# Mutating a minibinder against a bacterial DUF3418 domain

A surface that mixes oily and charged side chains poses two chemical problems at once. A binder must cover the nonpolar groups closely enough to exclude water, yet any polar group it buries needs a partner to replace the water it loses. The target here, a bacterial DUF3418 domain-containing protein, offers such a surface, built from helices and a proline-containing loop.

Target sequence: RLEKYSGNPARDAAREADIQELEQMWQEKTDGLVKQGLPVSDDLAAFRWMIEELRVSLFAQELKTPYPVSVKRLLKVWDILNKM

Starting binder, 93 residues: SEEEDAIALANFKALSGVQFAIRGIMPPSEVIDALKELQGNKIPGSLMKFLKKAIKVLKAGSPNWREELEKLAAEFEKALDAEEEEEEEEEEQ

A model of the two together, with the target as the first chain:
């Protein structure tokens, strides 16, 4: 990957931090489930994929993502999945 | 509420399922089955409309089906964002 200049470095840094936060929350949740001998649900696995789609939509625009994904939407879904 | 959470999760499953078809992660036939399963739930009209259109595109299999799904998904996500903005404005009033 070659990251395209977006014209707003502060925004890009905040977005990267949001993505790293999502990845960390997902990893901590799934690591905990595995240690408890509990399954990683299909919805939780799908969430991991959608984090990658968010990364592509924000940083690799020359590849064109199939549909827009937002940090706000994924954070809302995360709150729901984490309660489950 | 549990109903709001279930609807938000159904929206996510619909969008992620369509994405899996576009990316070739899941065959269109399996995605169609997953979307049809969501239609059996208690869901809002906006989600039902998206599901019907997405299933139709997947079944037709036109050469441009990925582009058609991308447009449908973008329109649906935009509609979801608009609904959330209305809720936030009502809370501020």

The binder's first helix lies against the target's Ala46, Phe47, Trp49, Met50 and Val77 and forms a salt bridge with its Glu53. The binder's fourth helix meets the target's loop at Pro66 and Tyr67 and brings acidic side chains to its Lys72, Arg73 and Lys76.

All structures and changes in binding described here are computed, and none is measured. Each variant is made from, and compared with, the current lead, which at first is the starting binder. Mutated residues always belong to the binder.

## Asp81 to Pro

Asp81, in the fourth helix, forms a salt bridge with the target's Arg73. Proline here is predicted to be severely damaging. The model cannot place this variant reliably on the target. Proline removes the charge and lacks the backbone NH that a helix needs, and either could be responsible.

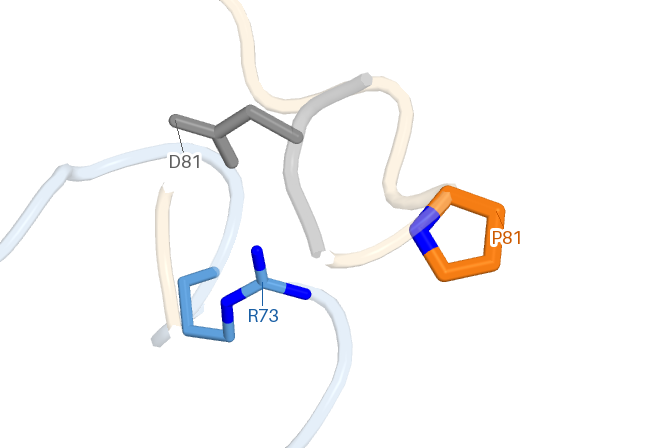
Asp81 to Pro, overlaid on the earlier design's pose, with the old side chain in gray, the new one in orange and the target's Arg73 in blue. Throughout, dashed lines are the polar contacts of just the one model drawn; the text follows the consensus of the predictions, so the two can differ.

## Ala8 to Trp

Ala8, in the first helix, only grazes the target's Lys76 and Ile80. With tryptophan, predicted affinity decreases sharply. No dependable arrangement of the complex emerges, probably because the indole ring is too large for the gap.

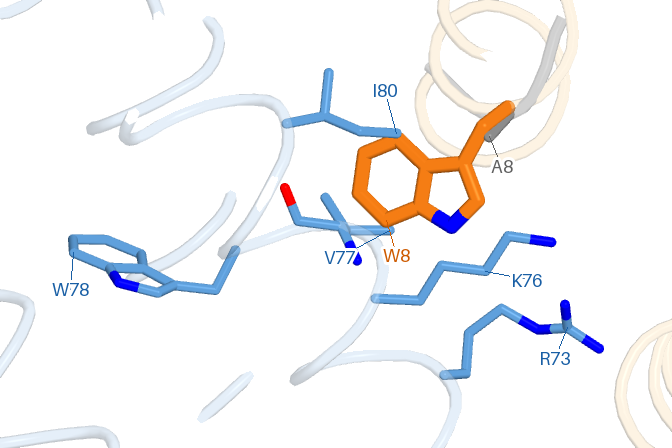
Ala8 to Trp, overlaid on the earlier design's pose, with the target's Lys76, Val77 and Ile80.

## Leu15 to Glu and Ala74 to Leu

Leu15 rests on the target's Tyr67, while Ala74 brushes its Tyr67 and Pro68. The pair is predicted to diminish binding. Glu15 gains a backbone hydrogen bond with that tyrosine and Leu74 meets the target's Pro66, but the binder's Glu84 loses its salt bridge to the target's Lys76. Putting a charge in a nonpolar spot may be costly, although the two mutations cannot be separated.

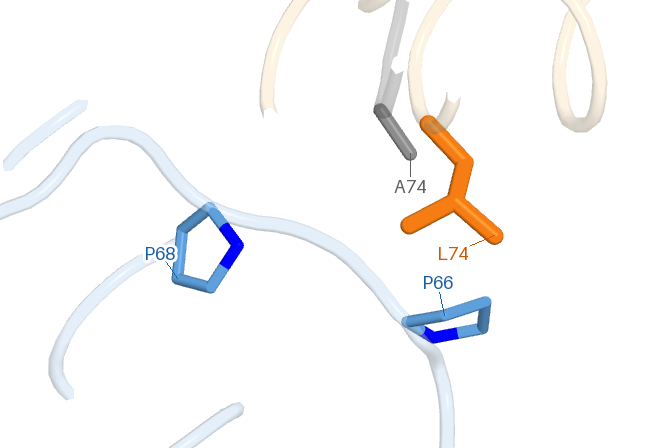
Ala74 to Leu, with the target's Pro66 and Pro68.

## Phe12 to Tyr and Ile25 to Met

Phe12 nestles among the target's Ala46, Phe47, Met50 and Val77, and Ile25, in a binder loop, lies against the target's Trp49. This variant is far less likely to bind, by the model, and its position on the target is uncertain. A hydroxyl forced into an oily pocket is a plausible cause, but the methionine may contribute.

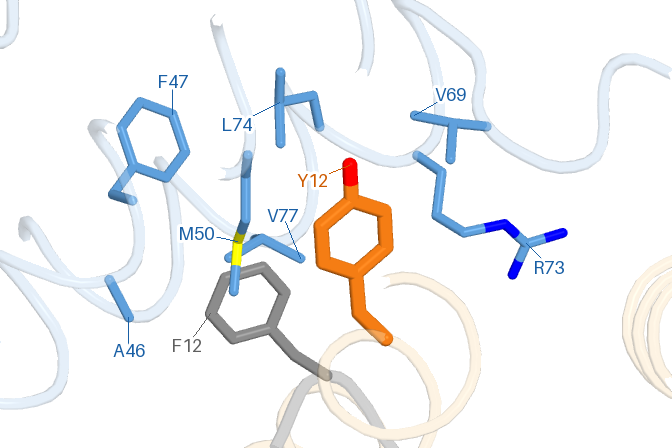
Phe12 to Tyr, with target residues including Ala46, Phe47, Met50 and Val77.

## Leu80 to Glu

Leu80 leans on the target's Arg73. Glutamate is predicted to be highly damaging. It still lies against the arginine but forms no salt bridge, and the binder's Glu84 loses its own bridge to that residue. Arginine has a hydrocarbon stem as well as a charged tip, and leucine may be the better cover for it.

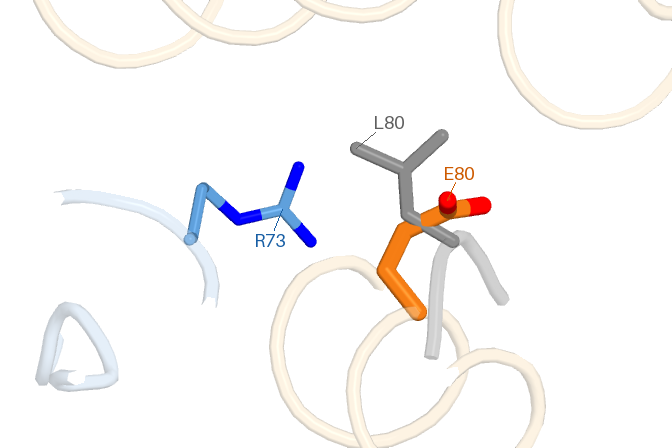
Leu80 to Glu, with the target's Arg73.

## Glu77 to Arg

Glu77 lies along the target's Arg73 and pairs with its charge. Predicted affinity decreases when arginine takes its place. The new side chain only skims the target's Ser70, and the binder's Leu80 also loses contact with the target's Arg73. Replacing attraction with repulsion probably loosens this region.

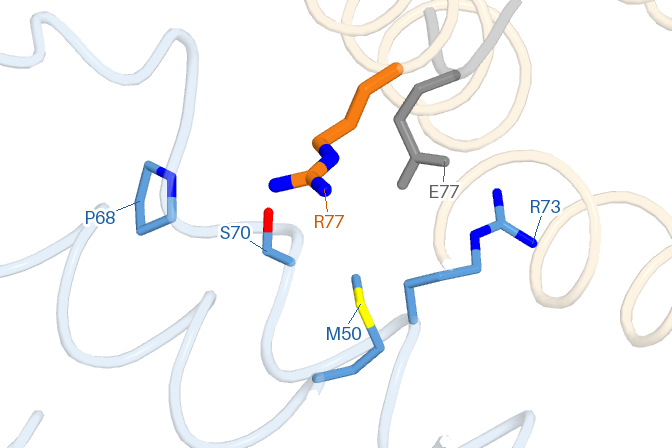
Glu77 to Arg, with the target's Pro68, Ser70 and Arg73.

## Gln19 to Val

Gln19, in the first helix, contacts the target's Met50, Glu53 and Tyr67 and hydrogen-bonds to the glutamate. Valine is predicted to be advantageous, and this variant becomes the current lead. Val19 keeps the contacts with Met50 and Glu53 without the hydrogen bond. A polar bond must repay the cost of stripping water from both partners, so a compact nonpolar group may be the better bargain beside methionine.

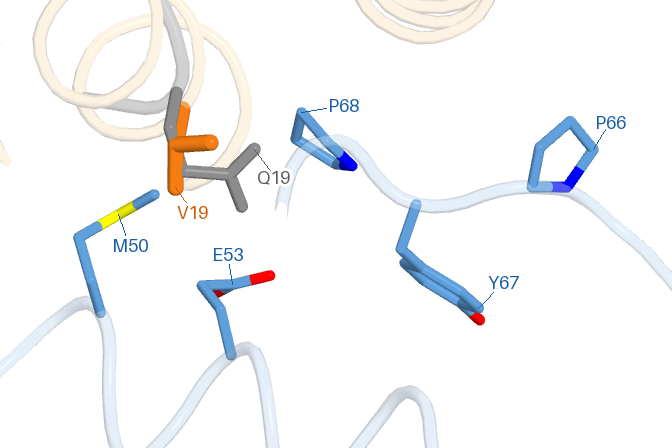
Gln19 to Val, with the target's Met50, Glu53 and Tyr67.

## Ala8 to Leu

In the current lead, Ala8 lightly touches the target's Lys76, Val77 and Ile80. Leucine is predicted to be tolerated, with no clear change, and is not carried forward. It settles against the target's Ile80, while the binder's Glu77 loses close packing with the target's Arg73. The gap apparently admits leucine, though not tryptophan, without rewarding it.

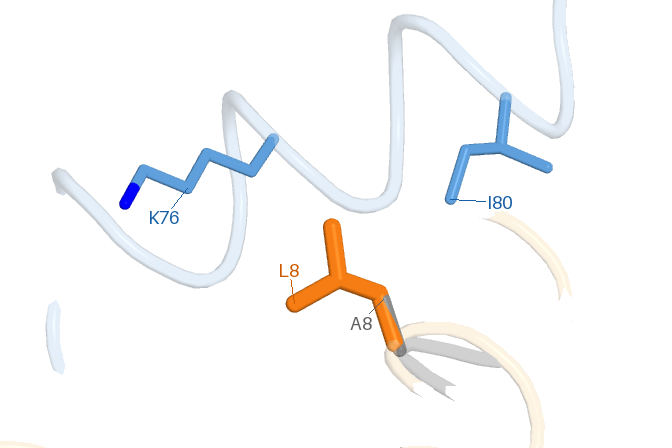
Ala8 to Leu, with the target's Lys76 and Ile80.

## Leu15 to Phe

Leu15 now makes only glancing contact with the target's Met50 and Pro68. Phenylalanine leaves the design less likely to bind, by the model. The ring does lie against Pro68, so the contacts do not explain the loss; its bulk may hinder the fit beside the loop.

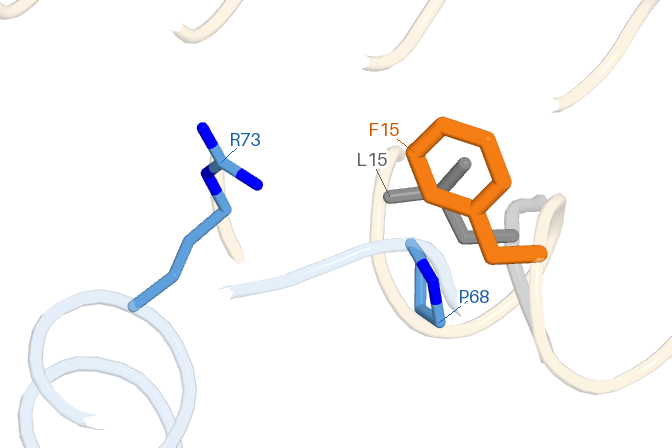
Leu15 to Phe, with the target's Pro68 and Arg73.

## Arg23 to Ile

Arg23, in the first helix, lies against the target's Glu53 and forms a salt bridge with it. Isoleucine is predicted to diminish binding greatly, and the model finds no convincing placement. The glutamate is probably left without its charged partner, a role that isoleucine cannot fill.

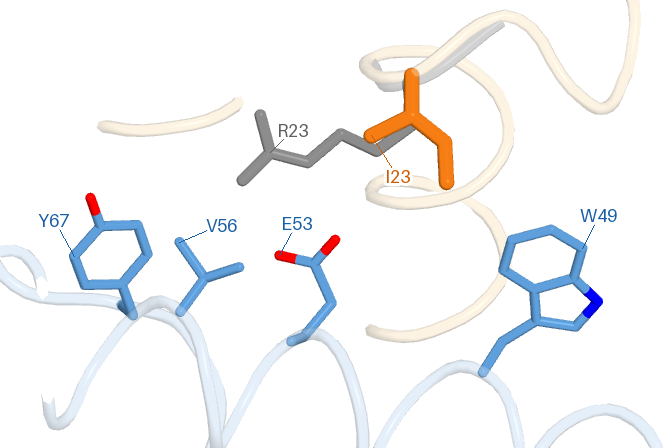
Arg23 to Ile, overlaid on the earlier design's pose, with the target's Trp49, Glu53, Val56 and Tyr67.

## Leu9 to Asn

Leu9 sits loosely among the target's Asp43, Ile80, Leu81 and Met84. Predicted affinity decreases steeply with asparagine. Most of the light contacts remain, but the one with Met84 disappears, as does the salt bridge from the binder's Glu88 to the target's Lys72. Even loose nonpolar cover may matter, and asparagine is also a poorer helix former.

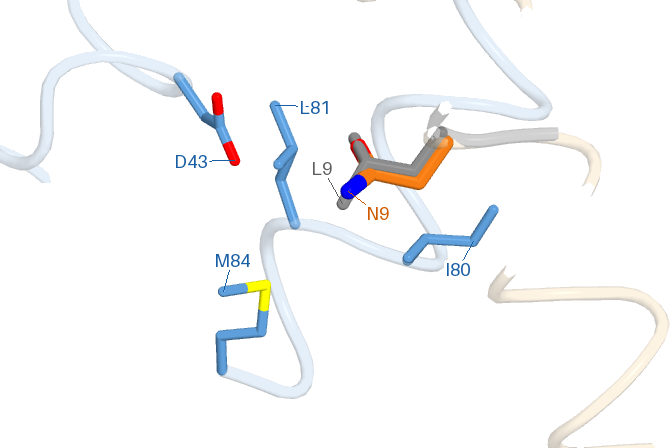
Leu9 to Asn, with the target's Asp43, Ile80, Leu81 and Met84.

## Phe12 to Ala and Ile25 to Val

Phe12 fills the target's pocket around Phe47 and Met50, and Ile25 touches its Trp49. Shrinking both is predicted to be very damaging. Val25 still reaches the tryptophan, but Ala12 scarcely meets the target's Met50 and Val77. The binder's Val19 and Phe20 also slip off the target's Met50 and Ala46, respectively. An emptied pocket is the likeliest explanation, although neither mutation is tested alone.

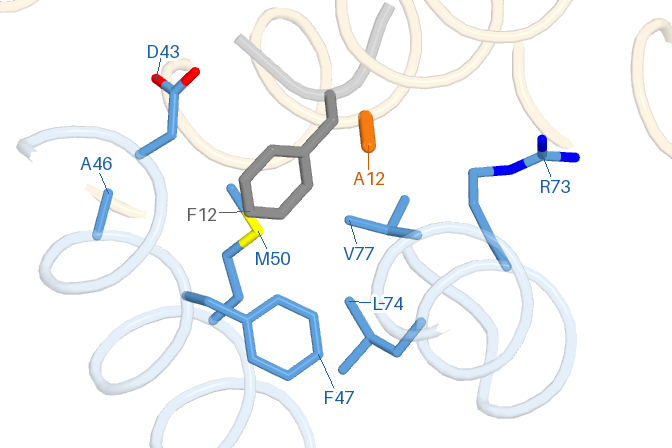
Phe12 to Ala, with target residues including Ala46, Phe47, Met50 and Val77.

## Phe20 to Ile and Ile25 to Met

Phe20 covers the target's Ala46 and Trp49, and Ile25 shares the tryptophan. Together these mutations are predicted to diminish binding. Met25 retains its contact, whereas Ile20 has no lasting hold on the target. The lost aromatic surface may be responsible, but contacts also shift along the fourth helix, and the methionine's part is unknown.

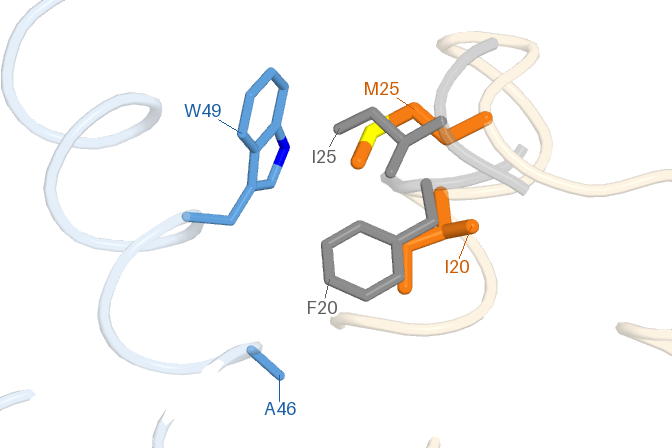
Phe20 to Ile and Ile25 to Met, with the target's Ala46 and Trp49.

## Leu15 to Val

Leu15 is still only in faint contact with the target's Met50 and Pro68. With valine, predicted affinity increases, and this variant, which retains Val19, becomes the current lead. Val15 fits against the target's Pro68, and the binder's Ala8, Phe12 and Ile22 gain contacts with the target's Lys76, Leu74 and Tyr67, respectively. The gain comes despite losing the salt bridge between the binder's Glu77 and the target's Arg73. A small nonpolar side chain may let the helix seat better, consistent with the poorer phenylalanine and glutamate variants.

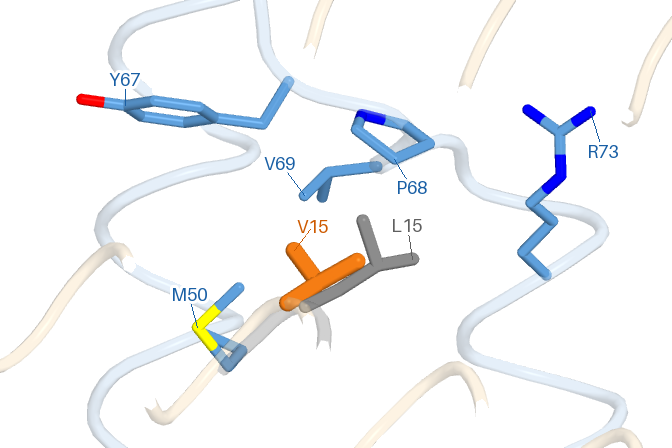
Leu15 to Val, with the target's Met50, Tyr67 and Pro68.

## Leu80 to Val

Leu80 now rests against the target's Pro68. By the model, the valine variant is less likely to bind. Val80 only brushes the target's Arg73, and the binder's Ile22 and Phe76 lose contact with the target's loop. Salt bridges gained by the binder's Glu77 and Glu84 do not compensate, suggesting that leucine's reach matters.

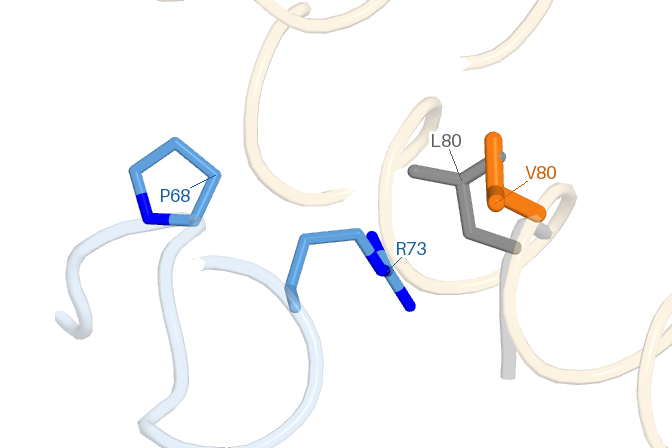
Leu80 to Val, with the target's Pro68 and Arg73.

## Ala73 to Gly and Ala74 to Gly

Ala73, in the fourth helix, touches the target's Tyr67, while Ala74 has no persistent partner. The double mutation is predicted to be tolerated, and the current lead stays unchanged. Gly73 lies lightly along the target's loop, and Gly74 forms a backbone-to-backbone hydrogen bond with its Pro66. Closer approach may offset glycine's cost to helix stability.

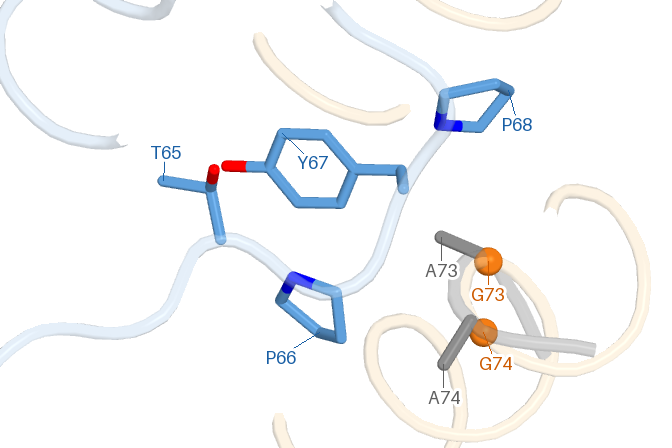
Ala73 to Gly and Ala74 to Gly, with the target's Thr65, Pro66, Tyr67 and Pro68.

## Glu70 to Arg and Ala73 to Gly

Glu70, also in the fourth helix, grazes the target's Tyr67, against which Ala73 rests. This pair is predicted to boost binding and joins both valines in the current lead. Arg70 lies along the target's Lys64 and Pro66, while Gly73 just touches its Tyr67 and Pro68. The binder's Val15 and Val19 shift onto the target's Tyr67 and Pro66, respectively. Better packing around the loop may outweigh the like charges of arginine and lysine, but neither mutation can be credited alone.

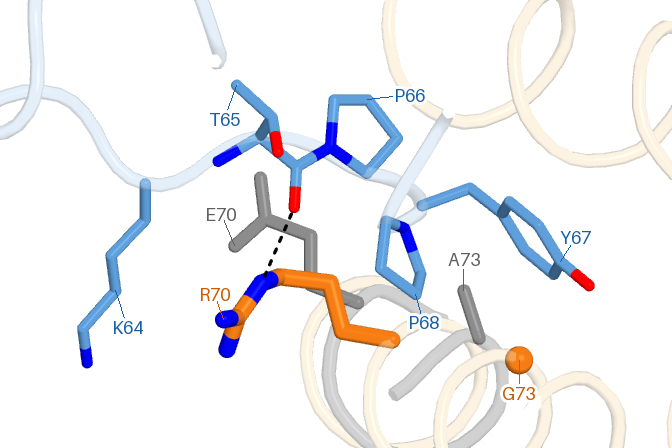
Glu70 to Arg and Ala73 to Gly, with the target's Lys64, Pro66, Tyr67 and Pro68.

## Glu77 to Thr

Glu77 now contacts the target's Tyr67 and Pro68, hydrogen-bonds to the tyrosine and again forms a salt bridge with its Arg73. Threonine brings a large decrease in predicted affinity. It keeps only the Pro68 contact, and the binder's Arg70 leaves the target's Lys64. Glutamate seems to offer a combination of reach and negative charge that neither threonine nor arginine supplies.

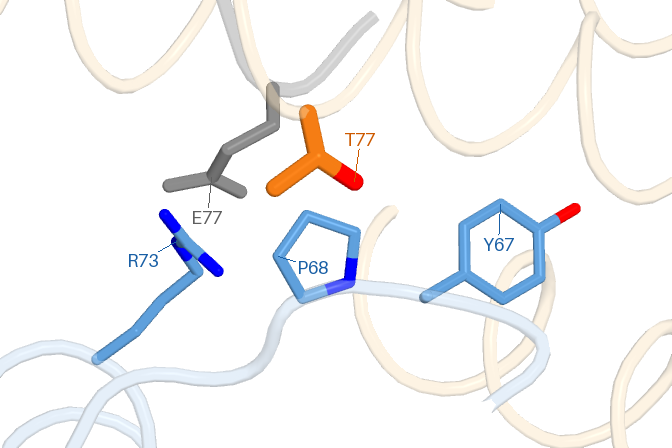
Glu77 to Thr, with the target's Tyr67, Pro68 and Arg73.

## Leu80 to Phe and Glu88 to Arg

Leu80 again lies against the target's Arg73, and Glu88 has no stable contact. The combination is predicted to be strongly damaging. Phe80 stays on the arginine, but the binder's Glu84 loses its salt bridge there, and Arg88 comes close to the target's positive Lys72. Crowding, repulsion or both could be responsible.

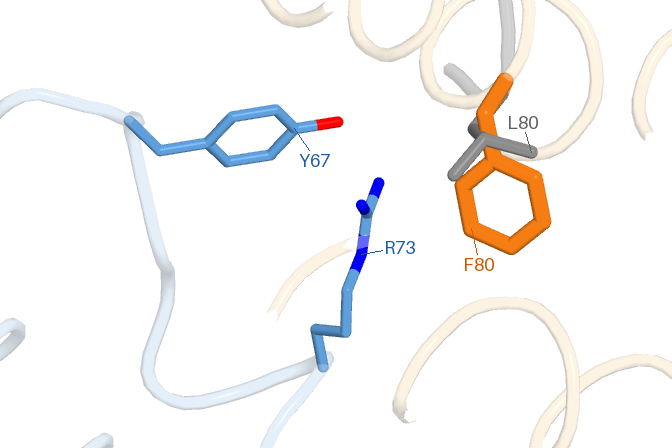
Leu80 to Phe, with the target's Tyr67 and Arg73.

## What the target asks of a binder

The best design overall carries Leu15 to Val, Gln19 to Val, Glu70 to Arg and Ala73 to Gly. It is far more likely to bind than the starting binder, by the model, and its interface is predicted with confidence.

Final sequence: SEEEDAIALANFKAVSGVVFAIRGIMPPSEVIDALKELQGNKIPGSLMKFLKKAIKVLKAGSPNWREELRKLGAEFEKALDAEEEEEEEEEEQ

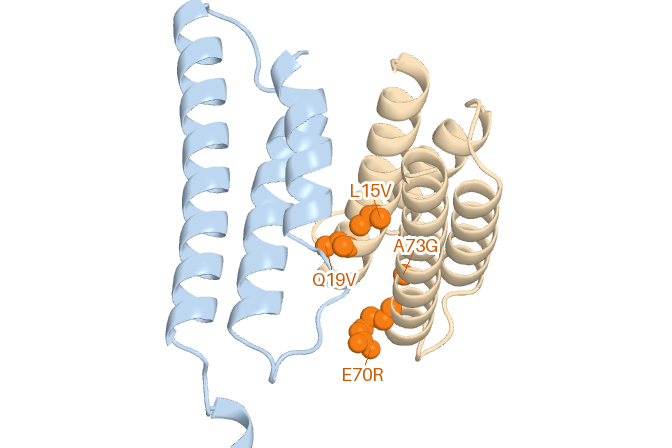
The whole final complex, with the target in pale blue, the binder in pale orange and the side chains that differ from the start as orange spheres.

On the first helix, the predictions favor a nonpolar core. The binder's Phe12 occupies the pocket around the target's Phe47 and Met50, and its Phe20 and Ile25 cover the target's Trp49, although these three positions are mutated only in pairs. Binder position 9 prefers leucine to asparagine, positions 15 and 19 favor compact valines, and position 23 favors arginine to pair with the target's Glu53.

On the fourth helix, the predictions favor keeping Glu77, Asp81 and Glu84 around the target's Arg73, with the binder's Leu80 against that side chain. Arg70 and Gly73 together suit the target's loop.

The predictions argue against large rings at binder positions 8 and 15, proline at 81, a shorter or charged replacement for Leu80, and positive charge facing the target's Arg73. An added contact or hydrogen bond is not enough, because what appears to count is how the whole interface settles around it.